# Editing a minibinder against a SnoaL-like protein

The target is a SnoaL-like domain-containing protein from Pseudomonadota.

Target sequence: MRGLCYEKLFDNIDRKRMEDFLSFLTEDIKLSIANNPAASGKEEVRTIVGAFWQTINGLKHHIHHVIESDDYVVFESLVTYTRLDQKEVSVPCATIIKLRHELISEWRIYVDASPVFSAA

Starting binder: NPYEEEARSLKNMIRVVLETLQKIAANPAVSPRVKALAASMLENILQHHVERLEEVRREAGDDNEEVRRIYNEGMRLYREAMRIIEEIRRAARQ

Computed backbone of the complex, before any changes:
Amino acid sequence: MRGLCYEKLFDNIDRKRMEDFLSFLTEDIKLSIANNPAASGKEEVRTIVGAFWQTINGLKHHIHHVIESDDYVVFESLVTYTRLDQKEVSVPCATIIKLRHELISEWRIYVDASPVFSAA
Amino acid sequence: NPYEEEARSLKNMIRVVLETLQKIAANPAVSPRVKALAASMLENILQHHVERLEEVRREAGDDNEEVRRIYNEGMRLYREAMRIIEEIRRAARQ
Repeated sequence: MRGLCYEKLFDNIDRKRMEDFLSFLTEDIKLSIANNPAASGKEEVRTIVGAFWQTINGLKHHIHHVIESDDYVVFESLVTYTRLDQKEVSVPCATIIKLRHELISEWRIYVDASPVFSAA
Repeated sequence: NPYEEEARSLKNMIRVVLETLQKIAANPAVSPRVKALAASMLENILQHHVERLEEVRREAGDDNEEVRRIYNEGMRLYREAMRIIEEIRRAARQ
């Protein structure tokens, strides 16, 4: 296995610990969520991820499979979001990261988050 | 009343998006490009909630005064959020 502790990574995300999450990333990180424009660098990631975290009351990653190939790791997961109205919604999510020297240099998130933000 | 409950929830998300946009726009440490990236993500969320709020108002009927008040307030918040998004995008093009 690579030296990346993905359990700690996702625990930091699930607890919305921004600075701890950012510490796993390279300075030139590229991060995209679904169809949104990609964030480049830690300051853009802080802003984009922070803005998204404001729109939910919580999240929890349930990692089902981890697939490693060369410098890439793919996480097949179910993510349970707690909406602002306190309802919970779980959606499948695929996360692809690329590693460079034990840090994440690319982070691509493939998810249909529409159920999280659909009212009712 | 389920229409009133849903309308309040939709308006609350519109308000949260507006407040988040206001904080981002007012932060001098955030570049215009980064502000525009955040605005695009938040706009997607905003549009989904506005579209559903319009549906809820139609489904509740014209004589549900509480839903109409919530709708009117939500649309005012929406227009303010869109004004901020447009200002962010204009600044990013310069």

All structures and outcomes here are computed predictions, untested by experiment.

## M41G

Binder M41, in helix 2, rests against target A51 and F52. In the model, does M41G tighten or loosen the complex?

Prediction: It loosens it greatly. Glycine makes no lasting contact, probably leaving a hydrophobic patch uncovered and the helix more flexible. The starting design remains the running best.

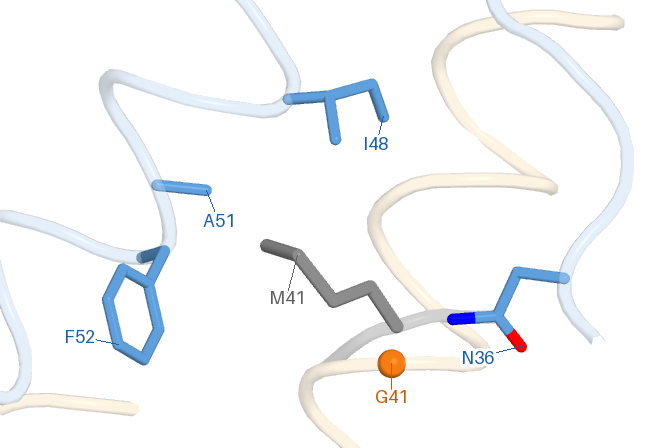
M41G near target N36, I48, A51 and F52, with the old side chain gray, the new orange and target residues blue. The close-ups each come from a single predicted structure, whose polar contacts are dashed; a bond that most other predictions lack is treated as absent in the text.

## H48N+H49L

In helix 2, binder H48 has no stable partner, while H49 touches target F117. How does H48N+H49L stack up against the running best?

Prediction: Far ahead, and it becomes the running best. Both new residues meet target F117, N48 also reaches target S114, and binder S9 gains a hydrogen bond to target D85. Leucine plausibly suits the aromatic ring, though neither edit can be credited alone.

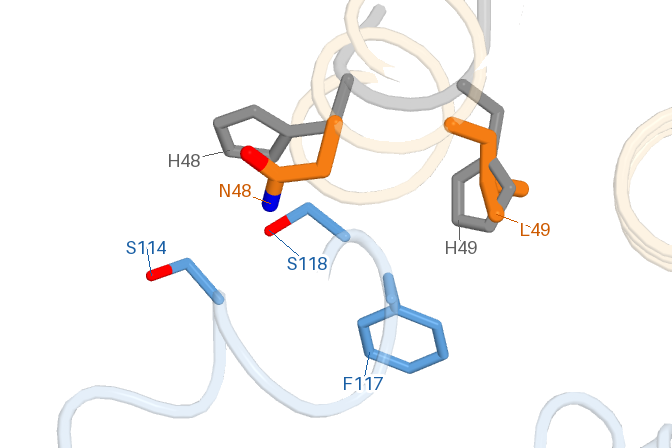
H48N+H49L beside target S114, F117 and S118.

## V16L+N44D

Binder V16, in helix 1, contacts target L84; binder N44, in helix 2, grazes target N36. With V16L+N44D, is binding tightened or loosened?

Prediction: Much loosened, by the look of it. Neither replacement keeps a partner, and the binder shifts, losing its hydrogen bond to target D85 and salt bridge to target E44. Either the added bulk or the charge could be responsible.

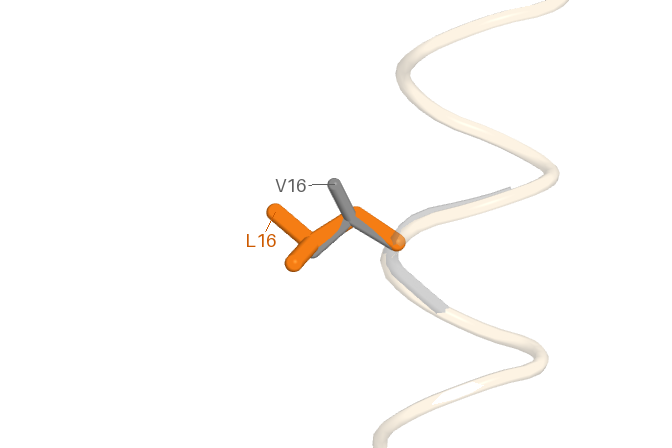
V16L with the binders superimposed and no target residue close enough to draw.

## V30I

Binder V30, in a loop, leans on target T47. Is the V30I variant a stronger or weaker binder than the running best?

Prediction: Neither, about on par. Isoleucine keeps the same contact, so its extra carbon apparently adds little. V30 stays.

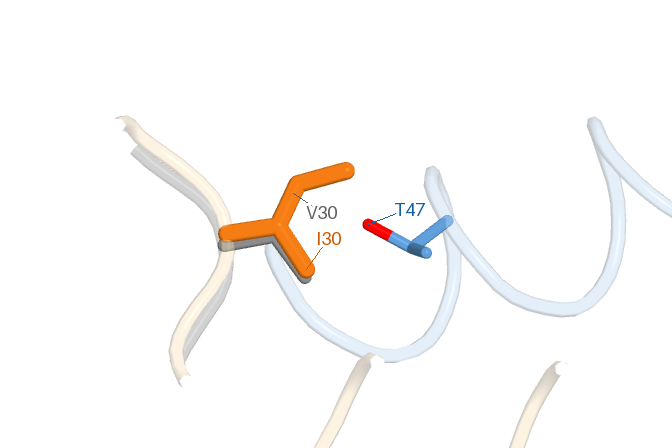
V30I next to target T47.

## M41E

Binder M41 covers target A51 and F52. Does M41E strengthen or weaken the complex?

Prediction: Weakens it greatly. Glutamate only brushes target I48, A51, F52 and T55. This largely nonpolar patch probably cannot repay the cost of stripping water from a charge.

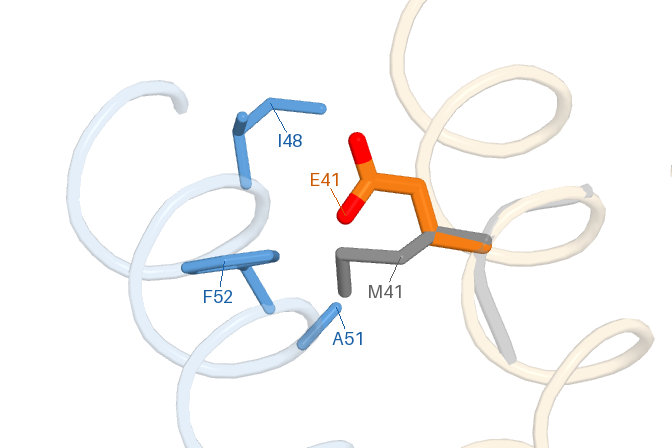
M41E by target I48, A51 and F52, with the binders superimposed.

## A38G

Binder A38, in helix 2, lightly touches target I48. Does A38G make this a better binder?

Prediction: No, a much worse one. The light touch persists, although binder N48 loses target F117. Contacts explain little here; glycine may destabilize the helix.

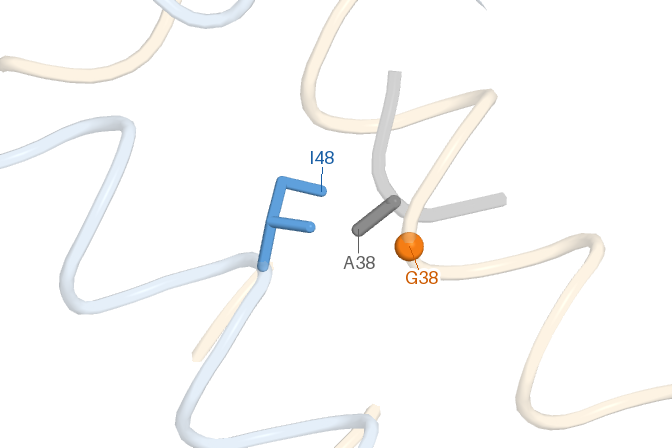
A38G near target I48.

## R57L

Binder R57, in helix 2, has no consistent target contact. In the model, does R57L tighten or loosen the complex?

Prediction: Neither; it is essentially unchanged. Leucine finds no partner either, as expected away from the interface. R57 stays.

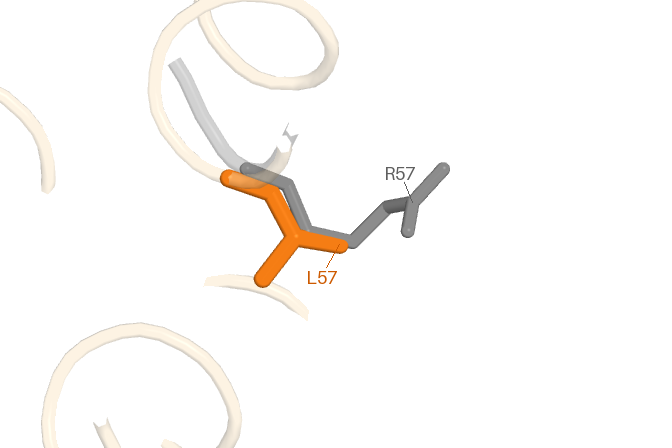
R57L, with no target residue near enough to show.

## E6F

Binder E6, in helix 1, just reaches target A120. How does E6F stack up against the running best?

Prediction: Far behind. Phenylalanine grazes target D85, while binder S9 and M13 lose their hold on that aspartate. The ring may disturb this polar edge.

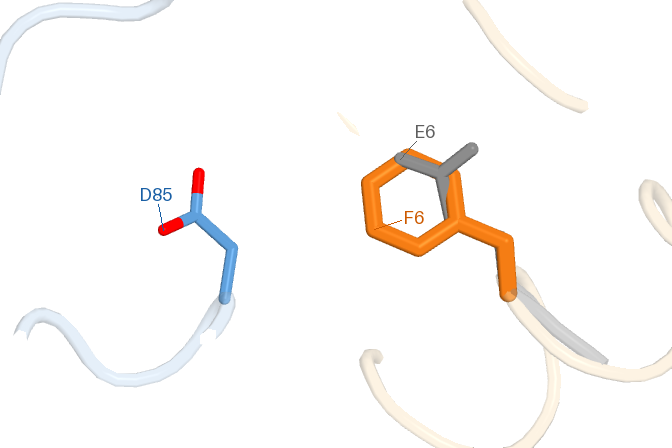
E6F near target D85, with the binders overlaid.

## S9N

Binder S9, in helix 1, hydrogen-bonds to target D85. With S9N, is binding tightened or loosened?

Prediction: Loosened, it seems. Asparagine still touches the aspartate but loses the hydrogen bond, perhaps because its longer side chain misplaces the donor.

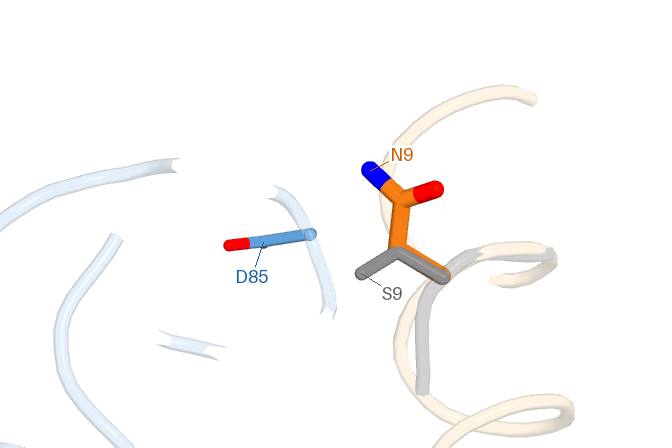
S9N beside target D85.

## L37Y+N48K

In helix 2, binder L37 contacts target P37, A39 and I48, and binder N48 meets target S114 and F117. Is the L37Y+N48K variant stronger or weaker than the running best?

Prediction: Neither, about level. Tyrosine hydrogen-bonds to target N36 and retains target P37 and I48, while lysine only skims target F117. The binder shifts, trading its hydrogen bond to target D85 for others to target Q54 and E43. Gains may cancel losses, and neither edit is kept.

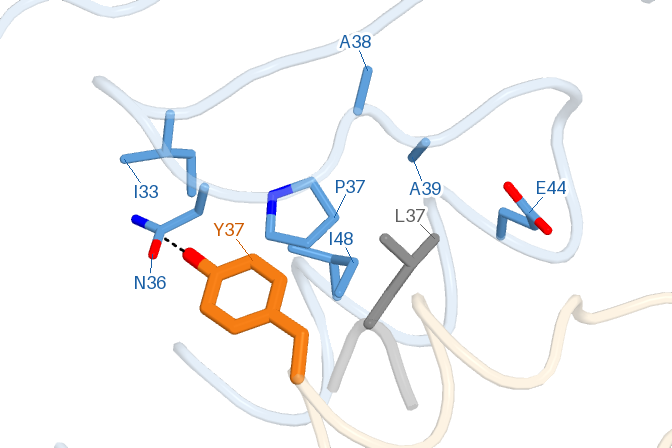
L37Y among target residues including N36, P37 and I48.

## I45L

Binder I45, in helix 2, sits against target F52, T55 and F117. Does I45L strengthen or weaken the modelled complex?

Prediction: Does neither. However, the binder docks differently, with leucine against target Q54, so the tie does not show that both residues fit the same site. I45 stays.

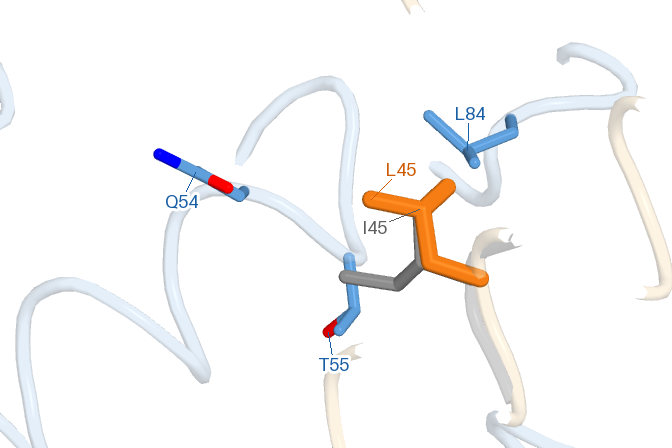
I45L near target Q54, T55 and L84, with the binders superimposed.

## L37R

Binder L37 lies on target P37, A39 and I48. Does L37R make this a better binder?

Prediction: No, a far worse one. Arginine forms a salt bridge with target E44 and a hydrogen bond to the backbone of target A38, but loses target P37 and A39. These polar bonds apparently cannot replace the nonpolar packing.

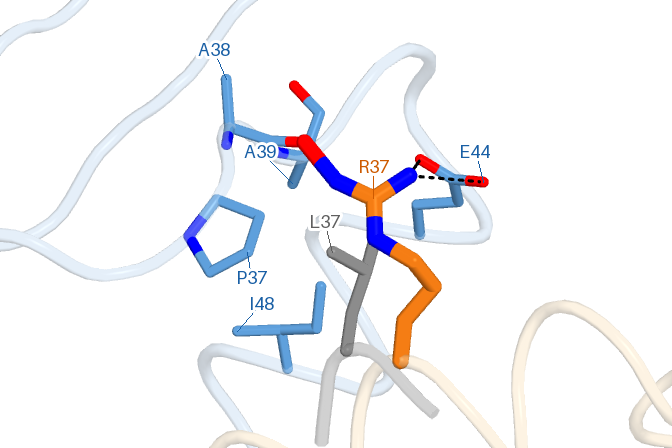
L37R among target P37, A38, A39, E44 and I48.

## M41E+N48F

Binder M41 touches target A51 and F52, and binder N48 touches target S114 and F117. In the model, does M41E+N48F tighten or loosen the complex?

Prediction: It loosens it. Glutamate rests only on target I48, while phenylalanine keeps both of asparagine's partners. The setback is smaller than with M41E alone, suggesting that the ring partly compensates.

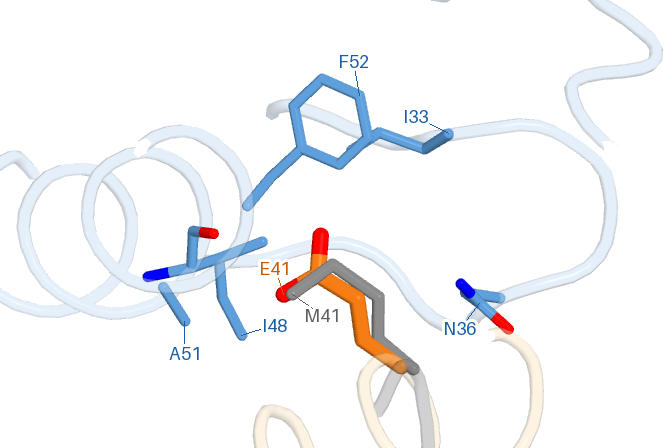
M41E near target I33, N36, I48, A51 and F52.

## L10I+L49D

Binder L10, in helix 1, grazes target F117, and binder L49 presses against it. How does L10I+L49D stack up against the running best?

Prediction: Far behind. Both positions lose contact, and the binder sits differently. Aspartate is a poor partner for the nonpolar ring, though L10I may share the blame.

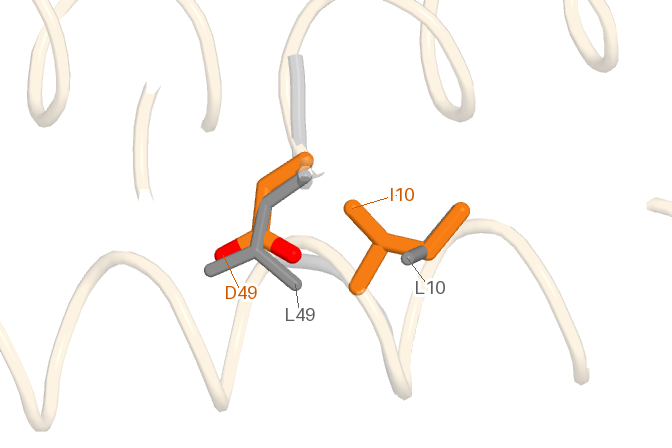
L49D and L10I with the binders overlaid and no target residue within drawing range.

## R33F+R52Q

In helix 2, binder R33 forms a salt bridge with target E44, and binder R52 contacts target S118 and A120. With R33F+R52Q, is binding tightened or loosened?

Prediction: Greatly loosened, apparently. The binder docks another way, with phenylalanine on target P37 and glutamine unpartnered. The lost salt bridge is a plausible cause, but the edits' effects cannot be separated.

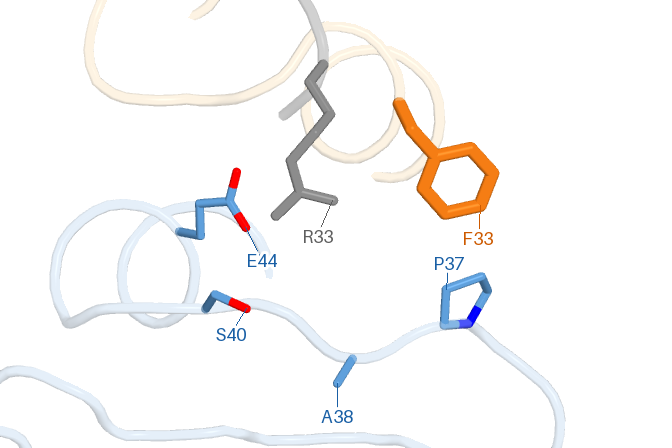
R33F near target P37, A38, S40 and E44.

## V34A

Binder V34, in helix 2, touches target E44 and T47. Is the V34A variant stronger or weaker than the running best?

Prediction: Stronger, and it becomes the running best. Alanine keeps both contacts, and binder R33 and L37 now also nestle against target E44, although binder N48 loses target F117. The smaller, helix-favoring residue may let this stretch settle closer.

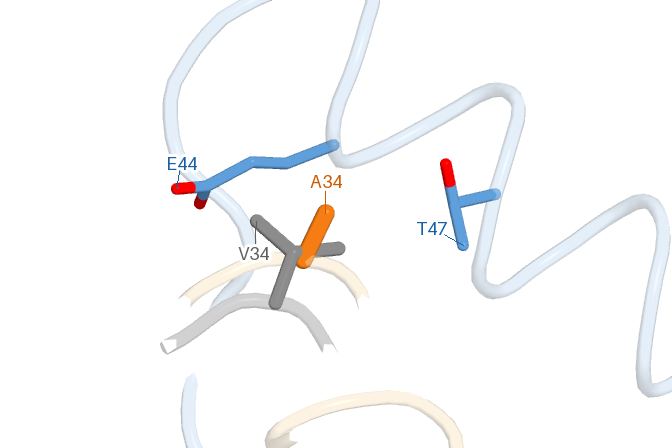
V34A beside target E44 and T47.

## V30I+A38K

Binder V30 rests on target T47, and binder A38 brushes target T47, I48 and A51. Does V30I+A38K strengthen or weaken the complex?

Prediction: Weakens it greatly, leaving no reliable binding arrangement from which to read contacts. V30I alone was neutral before V34A, so suspicion falls on lysine crowding a tight spot.

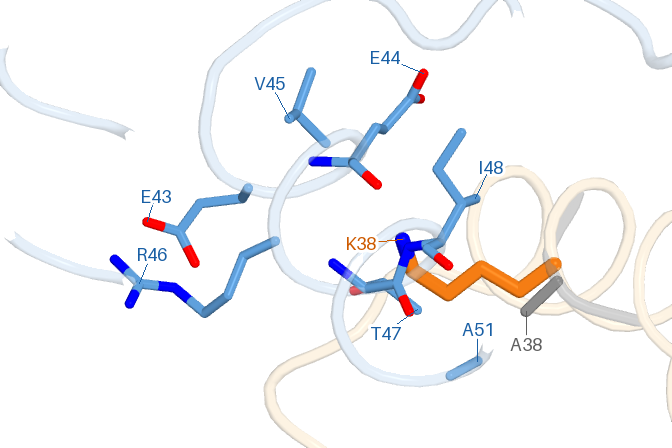
A38K laid onto the earlier design's pose, near target residues including T47, I48 and A51.

## The overall best design

The best design carries V34A+H48N+H49L. It is predicted to bind far better than the starting design, with a confidently modelled interface.

Final binder: NPYEEEARSLKNMIRVVLETLQKIAANPAVSPRAKALAASMLENILQNLVERLEEVRREAGDDNEEVRRIYNEGMRLYREAMRIIEEIRRAARQ

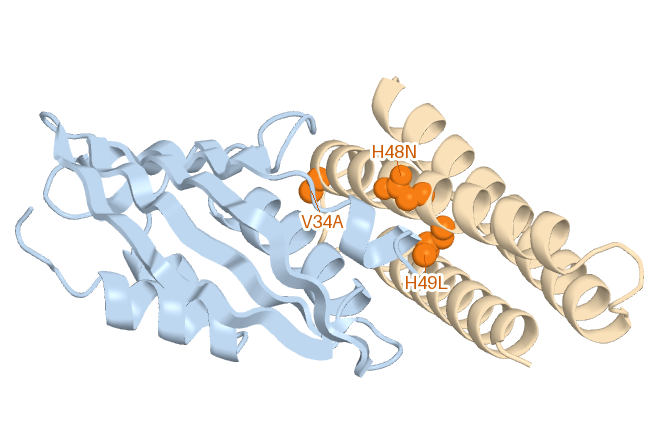
The whole final complex, with the target pale blue, the binder pale orange and side chains changed from the start as orange spheres.

## What does this target want from a binder?

The predictions favor a nonpolar center on helix 2: binder L37 against target P37, A39 and I48, M41 over target A51 and F52, and I45 and L49 on target F117. Binder M13, V16 and T20 flank this, covering target L84, A51 and Q54.

Where helix 2 approaches target E44, T47 and I48, they favor alanine at binder positions 34 and 38. At the edges, they favor binder S9 hydrogen-bonding to target D85 and, less certainly, binder R33 pairing with target E44. Binder positions 30 and 57 tolerate the replacements tried singly.

The predictions argue against glycine at binder 38 or 41, charge at 37 or 41 (and probably 38 or 49), and larger side chains at 6 or 9, near target D85.